# Fitting a minibinder to a DUF3237 protein

The binder covers a patch of beta strands and neighbouring loops on a DUF3237 domain-containing protein from Paracoccaceae. This surface mixes prolines, leucines and tyrosines with polar and charged side chains. The binder, 69 residues long, meets it mainly through its second and third helices.

Target sequence: MISDRELDRRLSALAGQPFAQRLAWEAVVTIAPPQDLGEGPLGHRYLVPITGGRFRGGPEMEDFHGDIVPGGADRQLLRADGIKELRAIYEMKVTDGTVLNIDNHVVIDPDALPARYAVSRIQVTAPHGKWAWLNRRFFLGSLHTIQPNPGYVIVRGWEVLGG

Starting binder: SDRFRDFLDTLRELVRAGQIYKAFNYAREYFAENPDDDDEDARYRLHLMFFYGDDPEEILDLIDELERR

Predicted structure:
């Protein structure tokens, strides 16, 4: 059995794990009005159709730009404990013709202090070729809006750099 | 209406208190129970702010706008 003193010695000897990140892309995702799917066993559900948009790469990914393919959706769940879960699944088409799948799973604690907690994991699925390296990276996502422009959502994809 | 103004006052207090989950549910229930006060644009904008926004001041600004109508 590891004592508390031994635990402290072993863990305190480890260096910190400073994760860094870089902006991989940012997108303006256009949406249709939410559809109320009603209350169910998991909580209250909504469907937000994705109708299009544009994306561009961050400073180190200038070749990565193109369009959001219409037909995806953001599937939203308001849990009974107040947590919001969003699952947005859609495609992005790069100007070179490559089509990527985006699966963005967001967890939001709207009541967190000092500010709401909203973090996501974005999984990119790319075909073989120039963009296939995206399959081997972990991306965090952030959501933003600009008022009074209530027809789209801004999403930023952040590549986590190794720890 | 006096009912709608009381709703907005309560909604404002909930948002200022940081009770965003409660504010969203209160608004949803209010519009469901009071269809004559239902404002499709207001519901849409509130939905966007509660699900996508990162600044509760935007919600307070919308409440002020609705109060002026």

All structures and binding changes here are computed predictions, not laboratory measurements. Each variant makes one or two replacements in the reference, the best binder so far, which at first is the starting design.

## 1. I20N+Y21W

Problem: In helix 2, I20 rests on target P110, while Y21 lies against target L78 and G82 and hydrogen-bonds to the backbone of A80. Both also bond to target D111 through their backbones. What do a polar asparagine and a larger tryptophan do here?

Solution: The variant ranks lower and has no reliable pose. Lost nonpolar contact or crowding by the larger ring could be responsible, but the two cannot be separated.

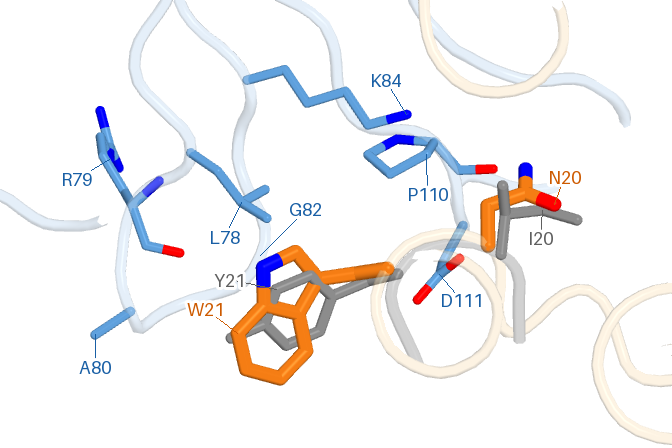
I20N+Y21W overlaid on the earlier pose near target L78, A80, G82, P110 and D111, with old side chains gray, new ones orange and target residues blue, as in all close-ups. In every panel, a dashed line is a polar contact in that particular model; the text follows the consensus of the predictions, so the two can differ.

## 2. D54Q

Problem: D54, in the loop after helix 3, only grazes target R116, L143 and H144. How does a longer, neutral glutamine fare?

Solution: The ranking hardly moves, and the reference stays. Q54 hydrogen-bonds to the backbone of target L143, which perhaps just offsets giving up a negative charge near R116.

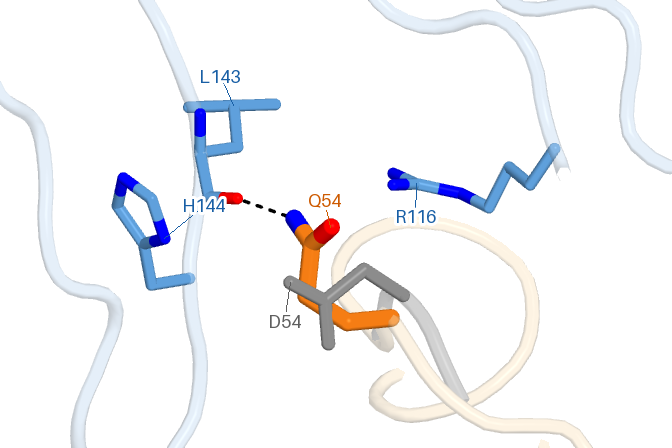
D54Q beside target R116, L143 and H144.

## 3. Y44W

Problem: Y44 in helix 3 lies against target P33, P34 and P150 and hydrogen-bonds to the P150 backbone. What follows from a broader ring?

Solution: No real change is expected, so the replacement is not kept. W44 covers target A32, P33 and P34 but leaves P150, while binder L48, D54 and E58 pick up contacts. Gains and losses seem to balance.

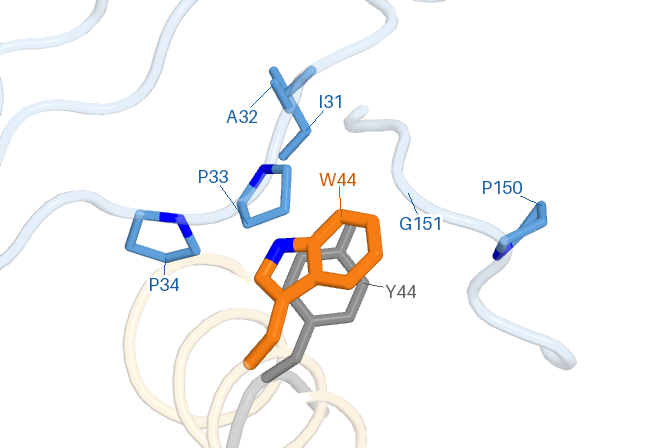
Y44W among target A32, P33, P34 and P150.

## 4. F50M

Problem: F50 hydrogen-bonds to target K84 through its backbone. Does it matter if its ring becomes a flexible methionine?

Solution: The variant ranks level with the reference and is set aside. M50 makes the same bond, as suits a contact that does not use the side chain.

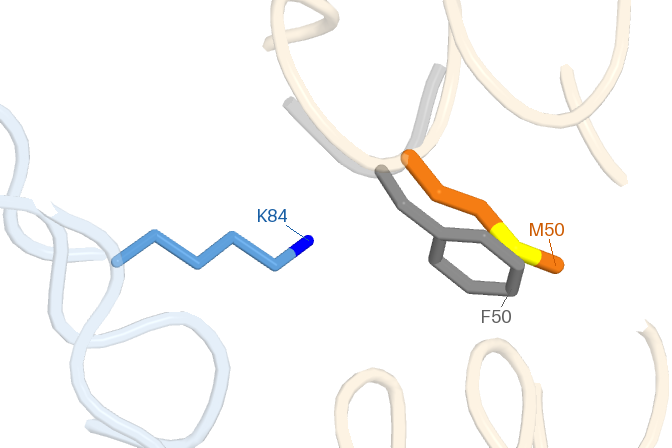
F50M next to target K84.

## 5. F51I+Y52E

Problem: F51 nestles against target Y46, Q76, K84 and L86. Y52 touches target D74, L86 and V153 and hydrogen-bonds to D74 and Q76. What happens with isoleucine and glutamate in their places?

Solution: This pair is expected to hurt, and its placement on the target is uncertain. Removing both rings probably costs packing, and glutamate may be repelled by target D74.

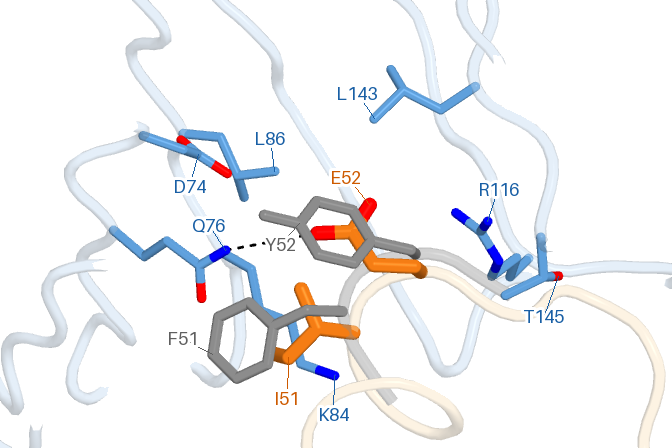
F51I+Y52E with target D74, Q76, K84 and L86.

## 6. E58Q

Problem: E58 in helix 4 leans on target Q147. What is the effect of removing its charge while keeping its shape?

Solution: The outcome is about even, leaving the reference in place. Q58 keeps that contact and bonds to the side chain and backbone of target T145, while binder M49 and D54 also gain contacts. Exposed hydrogen bonds may add little because water serves as well.

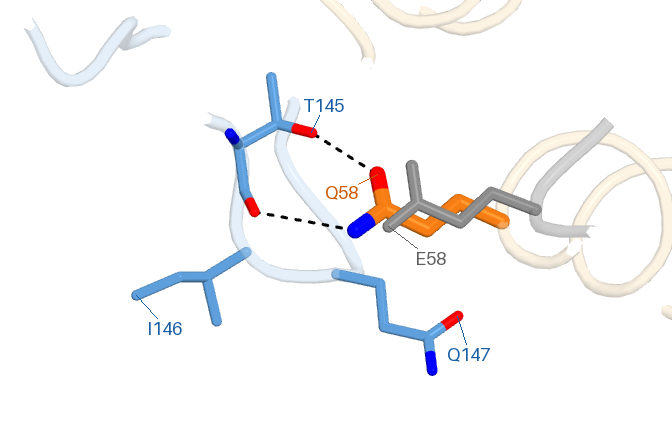
E58Q near target T145 and Q147.

## 7. R28V+Y52R

Problem: R28 in helix 2 rests against target H44, and Y52 sits among target D74, Q76, L86 and V153. How do a short valine and a positive arginine compare?

Solution: They rank lower, with no dependable pose. Both this variant and variant 5 swap Y52 for a charged residue, hinting that its ring matters, though each includes a second replacement.

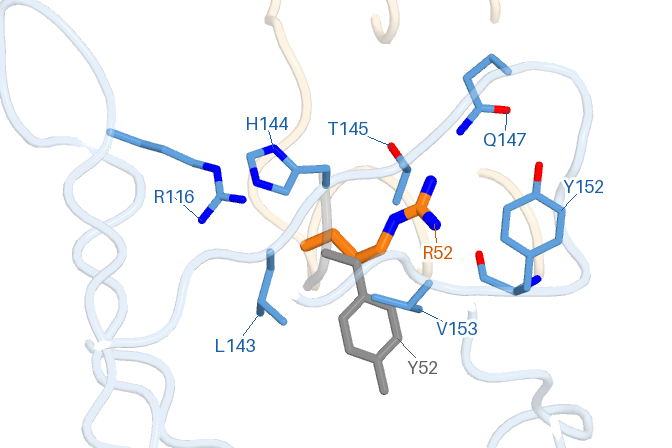
Y52R overlaid on the earlier pose, near target R116, L143, T145 and V153.

## 8. R45M+F51Q

Problem: R45 has no lasting contact with the target, whereas F51 touches target Y46, Q76, K84 and L86. What comes of methionine at 45 and glutamine at 51?

Solution: Predicted binding suffers, and the binder cannot be placed with confidence. A polar amide in a largely nonpolar niche is the likelier cause, although R45M is not tested alone.

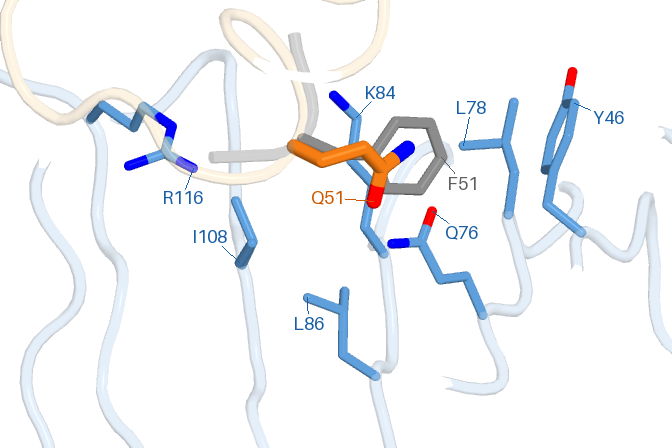
F51Q amid target Y46, Q76, K84 and L86.

## 9. L48H

Problem: L48 in helix 3 just brushes target I31 and P150. What does a histidine ring do in this space?

Solution: It is expected to help, and the variant becomes the reference. H48 lies against target T145 and P150 and hydrogen-bonds to Q147 and the backbones of P150 and Y152, though binder Y52 stops packing against target D74. Histidine probably suits this loop because it offers both a flat face and polar nitrogens.

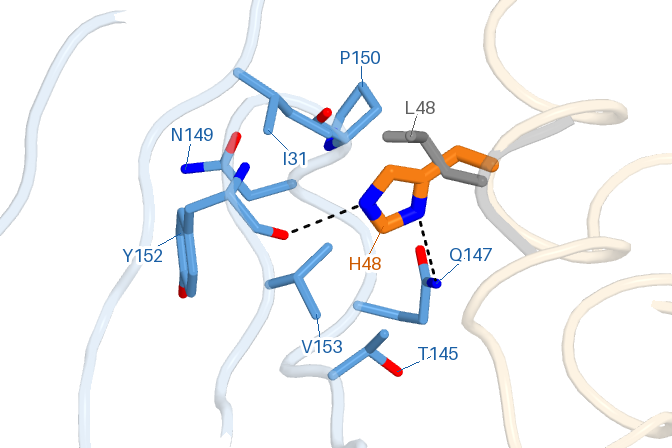
L48H with target T145, Q147, P150 and Y152.

## 10. F51Y+E58D

Problem: F51 still contacts target Y46, Q76, K84 and L86, and E58 touches target Q147. What if the first gains a hydroxyl and the second is shortened?

Solution: The ranking is essentially unchanged, and neither replacement is kept. Both new residues retain the old partners, so these conservative changes appear to be tolerated.

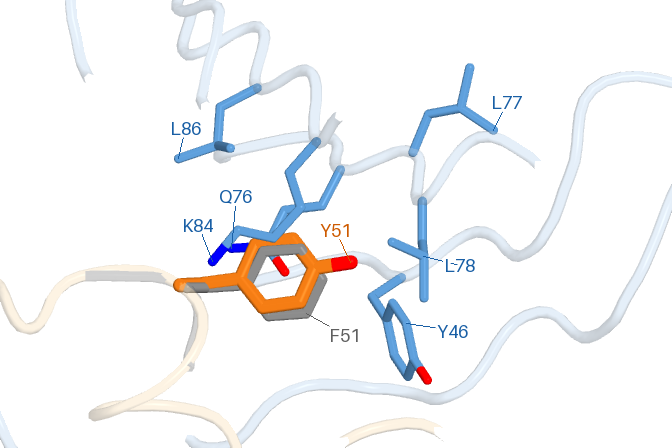
F51Y beside target Y46, Q76, K84 and L86.

## 11. Y44V+H47Q

Problem: Y44 covers target P33, P34 and P150. H47 touches target P34 and Y46 and hydrogen-bonds to Q76. How do valine and glutamine perform instead?

Solution: The reference ranks higher than this variant. V44 keeps only target P150, Q47 keeps only P34, and binder F51 loses target L86. Flat rings pack well on prolines, so removing both plausibly thins the interface.

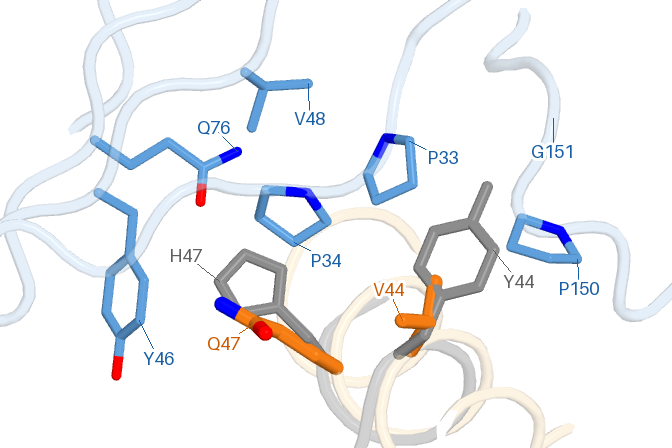
Y44V+H47Q near target P33, P34, Y46, Q76 and P150.

## 12. H47T

Problem: H47 bridges target P34, Y46 and Q76. What does a small threonine do here on its own?

Solution: It is expected to hurt. T47 scarcely reaches target P34, and binder F51 again loses target L86, although D54 and E58 gain contacts. Threonine seems too short to reproduce histidine's packing and its bond to target Q76.

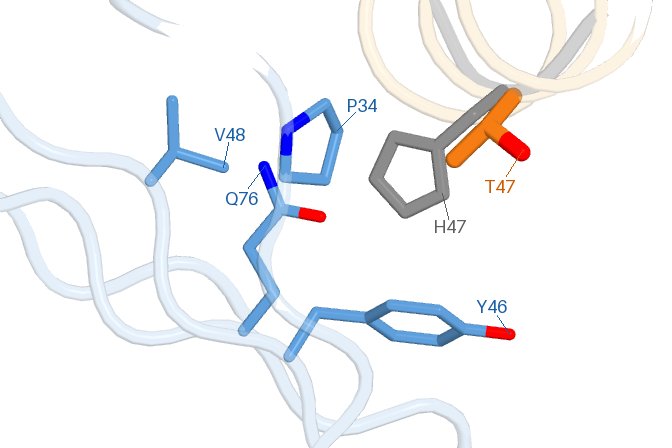
H47T with target P34, Y46 and Q76.

## 13. Y44W+F51M

Problem: Y44 sits on target P33, P34 and P150, and F51 on target Y46, Q76, K84 and L86. What results from tryptophan at 44 together with methionine at 51?

Solution: The variant ranks higher and takes over as the reference. W44 spans target A32, P33, P34, P150 and G151. M51 leaves target Y46, keeps the other three partners and adds a backbone bond to R116. Wider coverage of the prolines and a more adaptable side chain may both contribute. Y44W alone made no difference before H48 was present, so neither replacement can take sole credit.

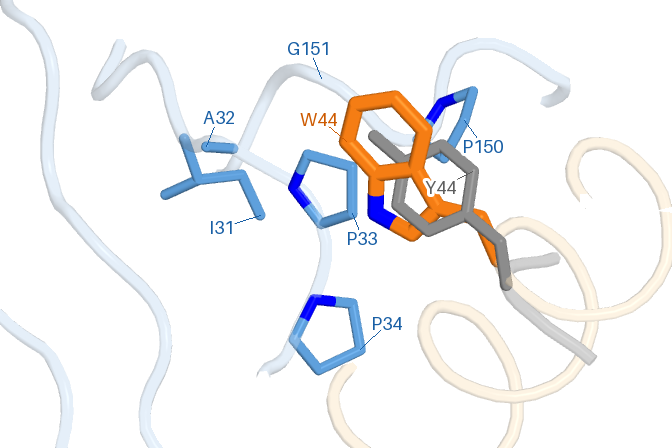
Y44W against target A32, P33, P34, P150 and G151.

## 14. E29R+H47T

Problem: E29 in helix 2 makes no steady target contact, while H47 still touches target P34, Y46 and Q76. How does the new reference respond to arginine and threonine at these sites?

Solution: A lower ranking follows. R29 finds no partner, and T47 only skims target P34. Binder W44 and M51 shift their contacts, with M51 moving onto target P34 and Y46 and off L86. Given variant 12, losing the histidine is the probable cause.

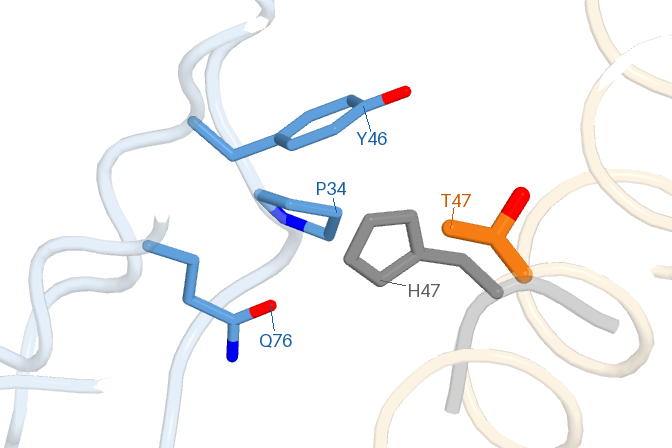
H47T near target P34, Y46 and Q76.

## 15. I20L+G53Q

Problem: I20 touches target P110 and bonds through its backbone to D111. G53, at the end of helix 3, has only a backbone bond to target R116. What do leucine and glutamine bring?

Solution: Together they are expected to help, making this the reference. Q53 keeps the bond to target R116, rests on T145 and hydrogen-bonds to T145 and Q147, while L20 has no lasting contact. Binder Y21 and R28 gain contacts, but the Y21 bond to target D111, the M51 contact with L86 and the Y52 bond to D74 disappear. Glutamine's reach to the polar loop is a plausible explanation, though it is not isolated.

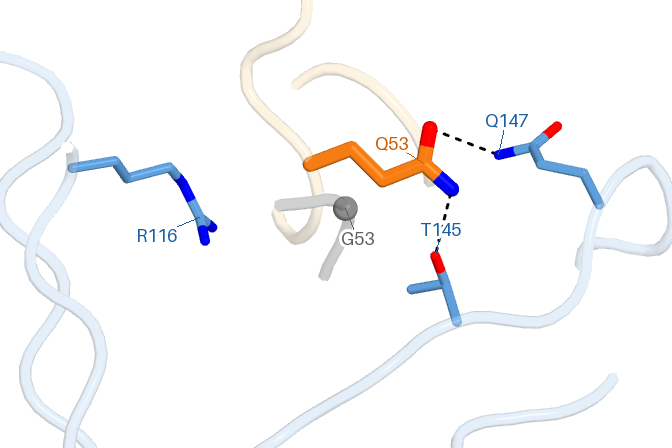
G53Q beside target R116, T145 and Q147.

## 16. Y26F+D55Y

Problem: Neither Y26 in helix 2 nor D55 in the loop after helix 3 steadily touches the target. Does it matter if they become phenylalanine and tyrosine?

Solution: The variant ranks far lower and is dropped. F26 stays out of contact, Y55 grazes target R116, and binder M51 regains target L86. Binder D54 loses the salt bridge it makes to R116 in the reference. A bulky, uncharged neighbour may disturb that loop, but the contacts do not fully explain so large a fall.

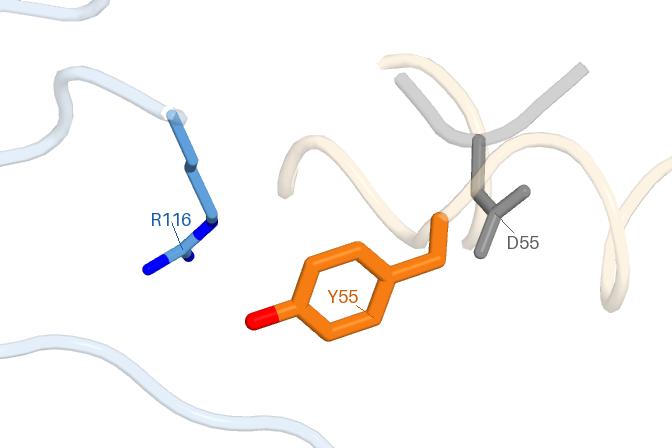
D55Y next to target R116.

## What the target wants

Variant 15 is the best overall, carrying I20L+Y44W+L48H+F51M+G53Q. It ranks far higher than the start, with a confidently predicted interface.

Final binder: SDRFRDFLDTLRELVRAGQLYKAFNYAREYFAENPDDDDEDARWRLHHMFMYQDDPEEILDLIDELERR

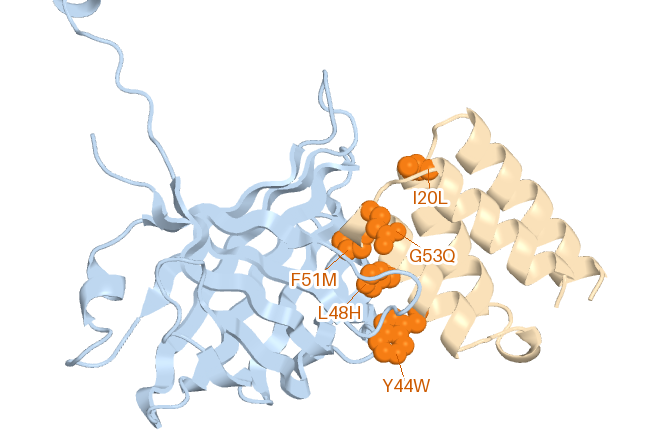
The final complex, with the target pale blue, the binder pale orange and side chains that differ from the start as orange spheres.

The predictions favor an interface carried by helix 3. Binder position 44 suits a large aromatic ring over target P33, P34 and P150. Histidine at 47 links target P34, Y46 and Q76, and histidine at 48 fits against T145 and P150. Position 51 accepts methionine, phenylalanine or tyrosine near target Q76 and K84. Y52 packs on target L86, L143 and V153 while bonding to Q76, and glutamine at 53 reaches T145 and Q147.

Around this core, binder Y21 and F24 cover target L78, R28 engages H44 and Y46, and D54 forms salt bridges with K84 and R116. Positions 50 and 58 tolerate the similar residues tried.

The clearest thing to avoid is shrinking H47 to threonine. The predictions also disfavor pairs that include valine at 44, isoleucine or glutamine at 51, or a charge at 52, as well as I20N+Y21W and especially Y26F+D55Y. That last pair shows that even residues without steady target contact need care.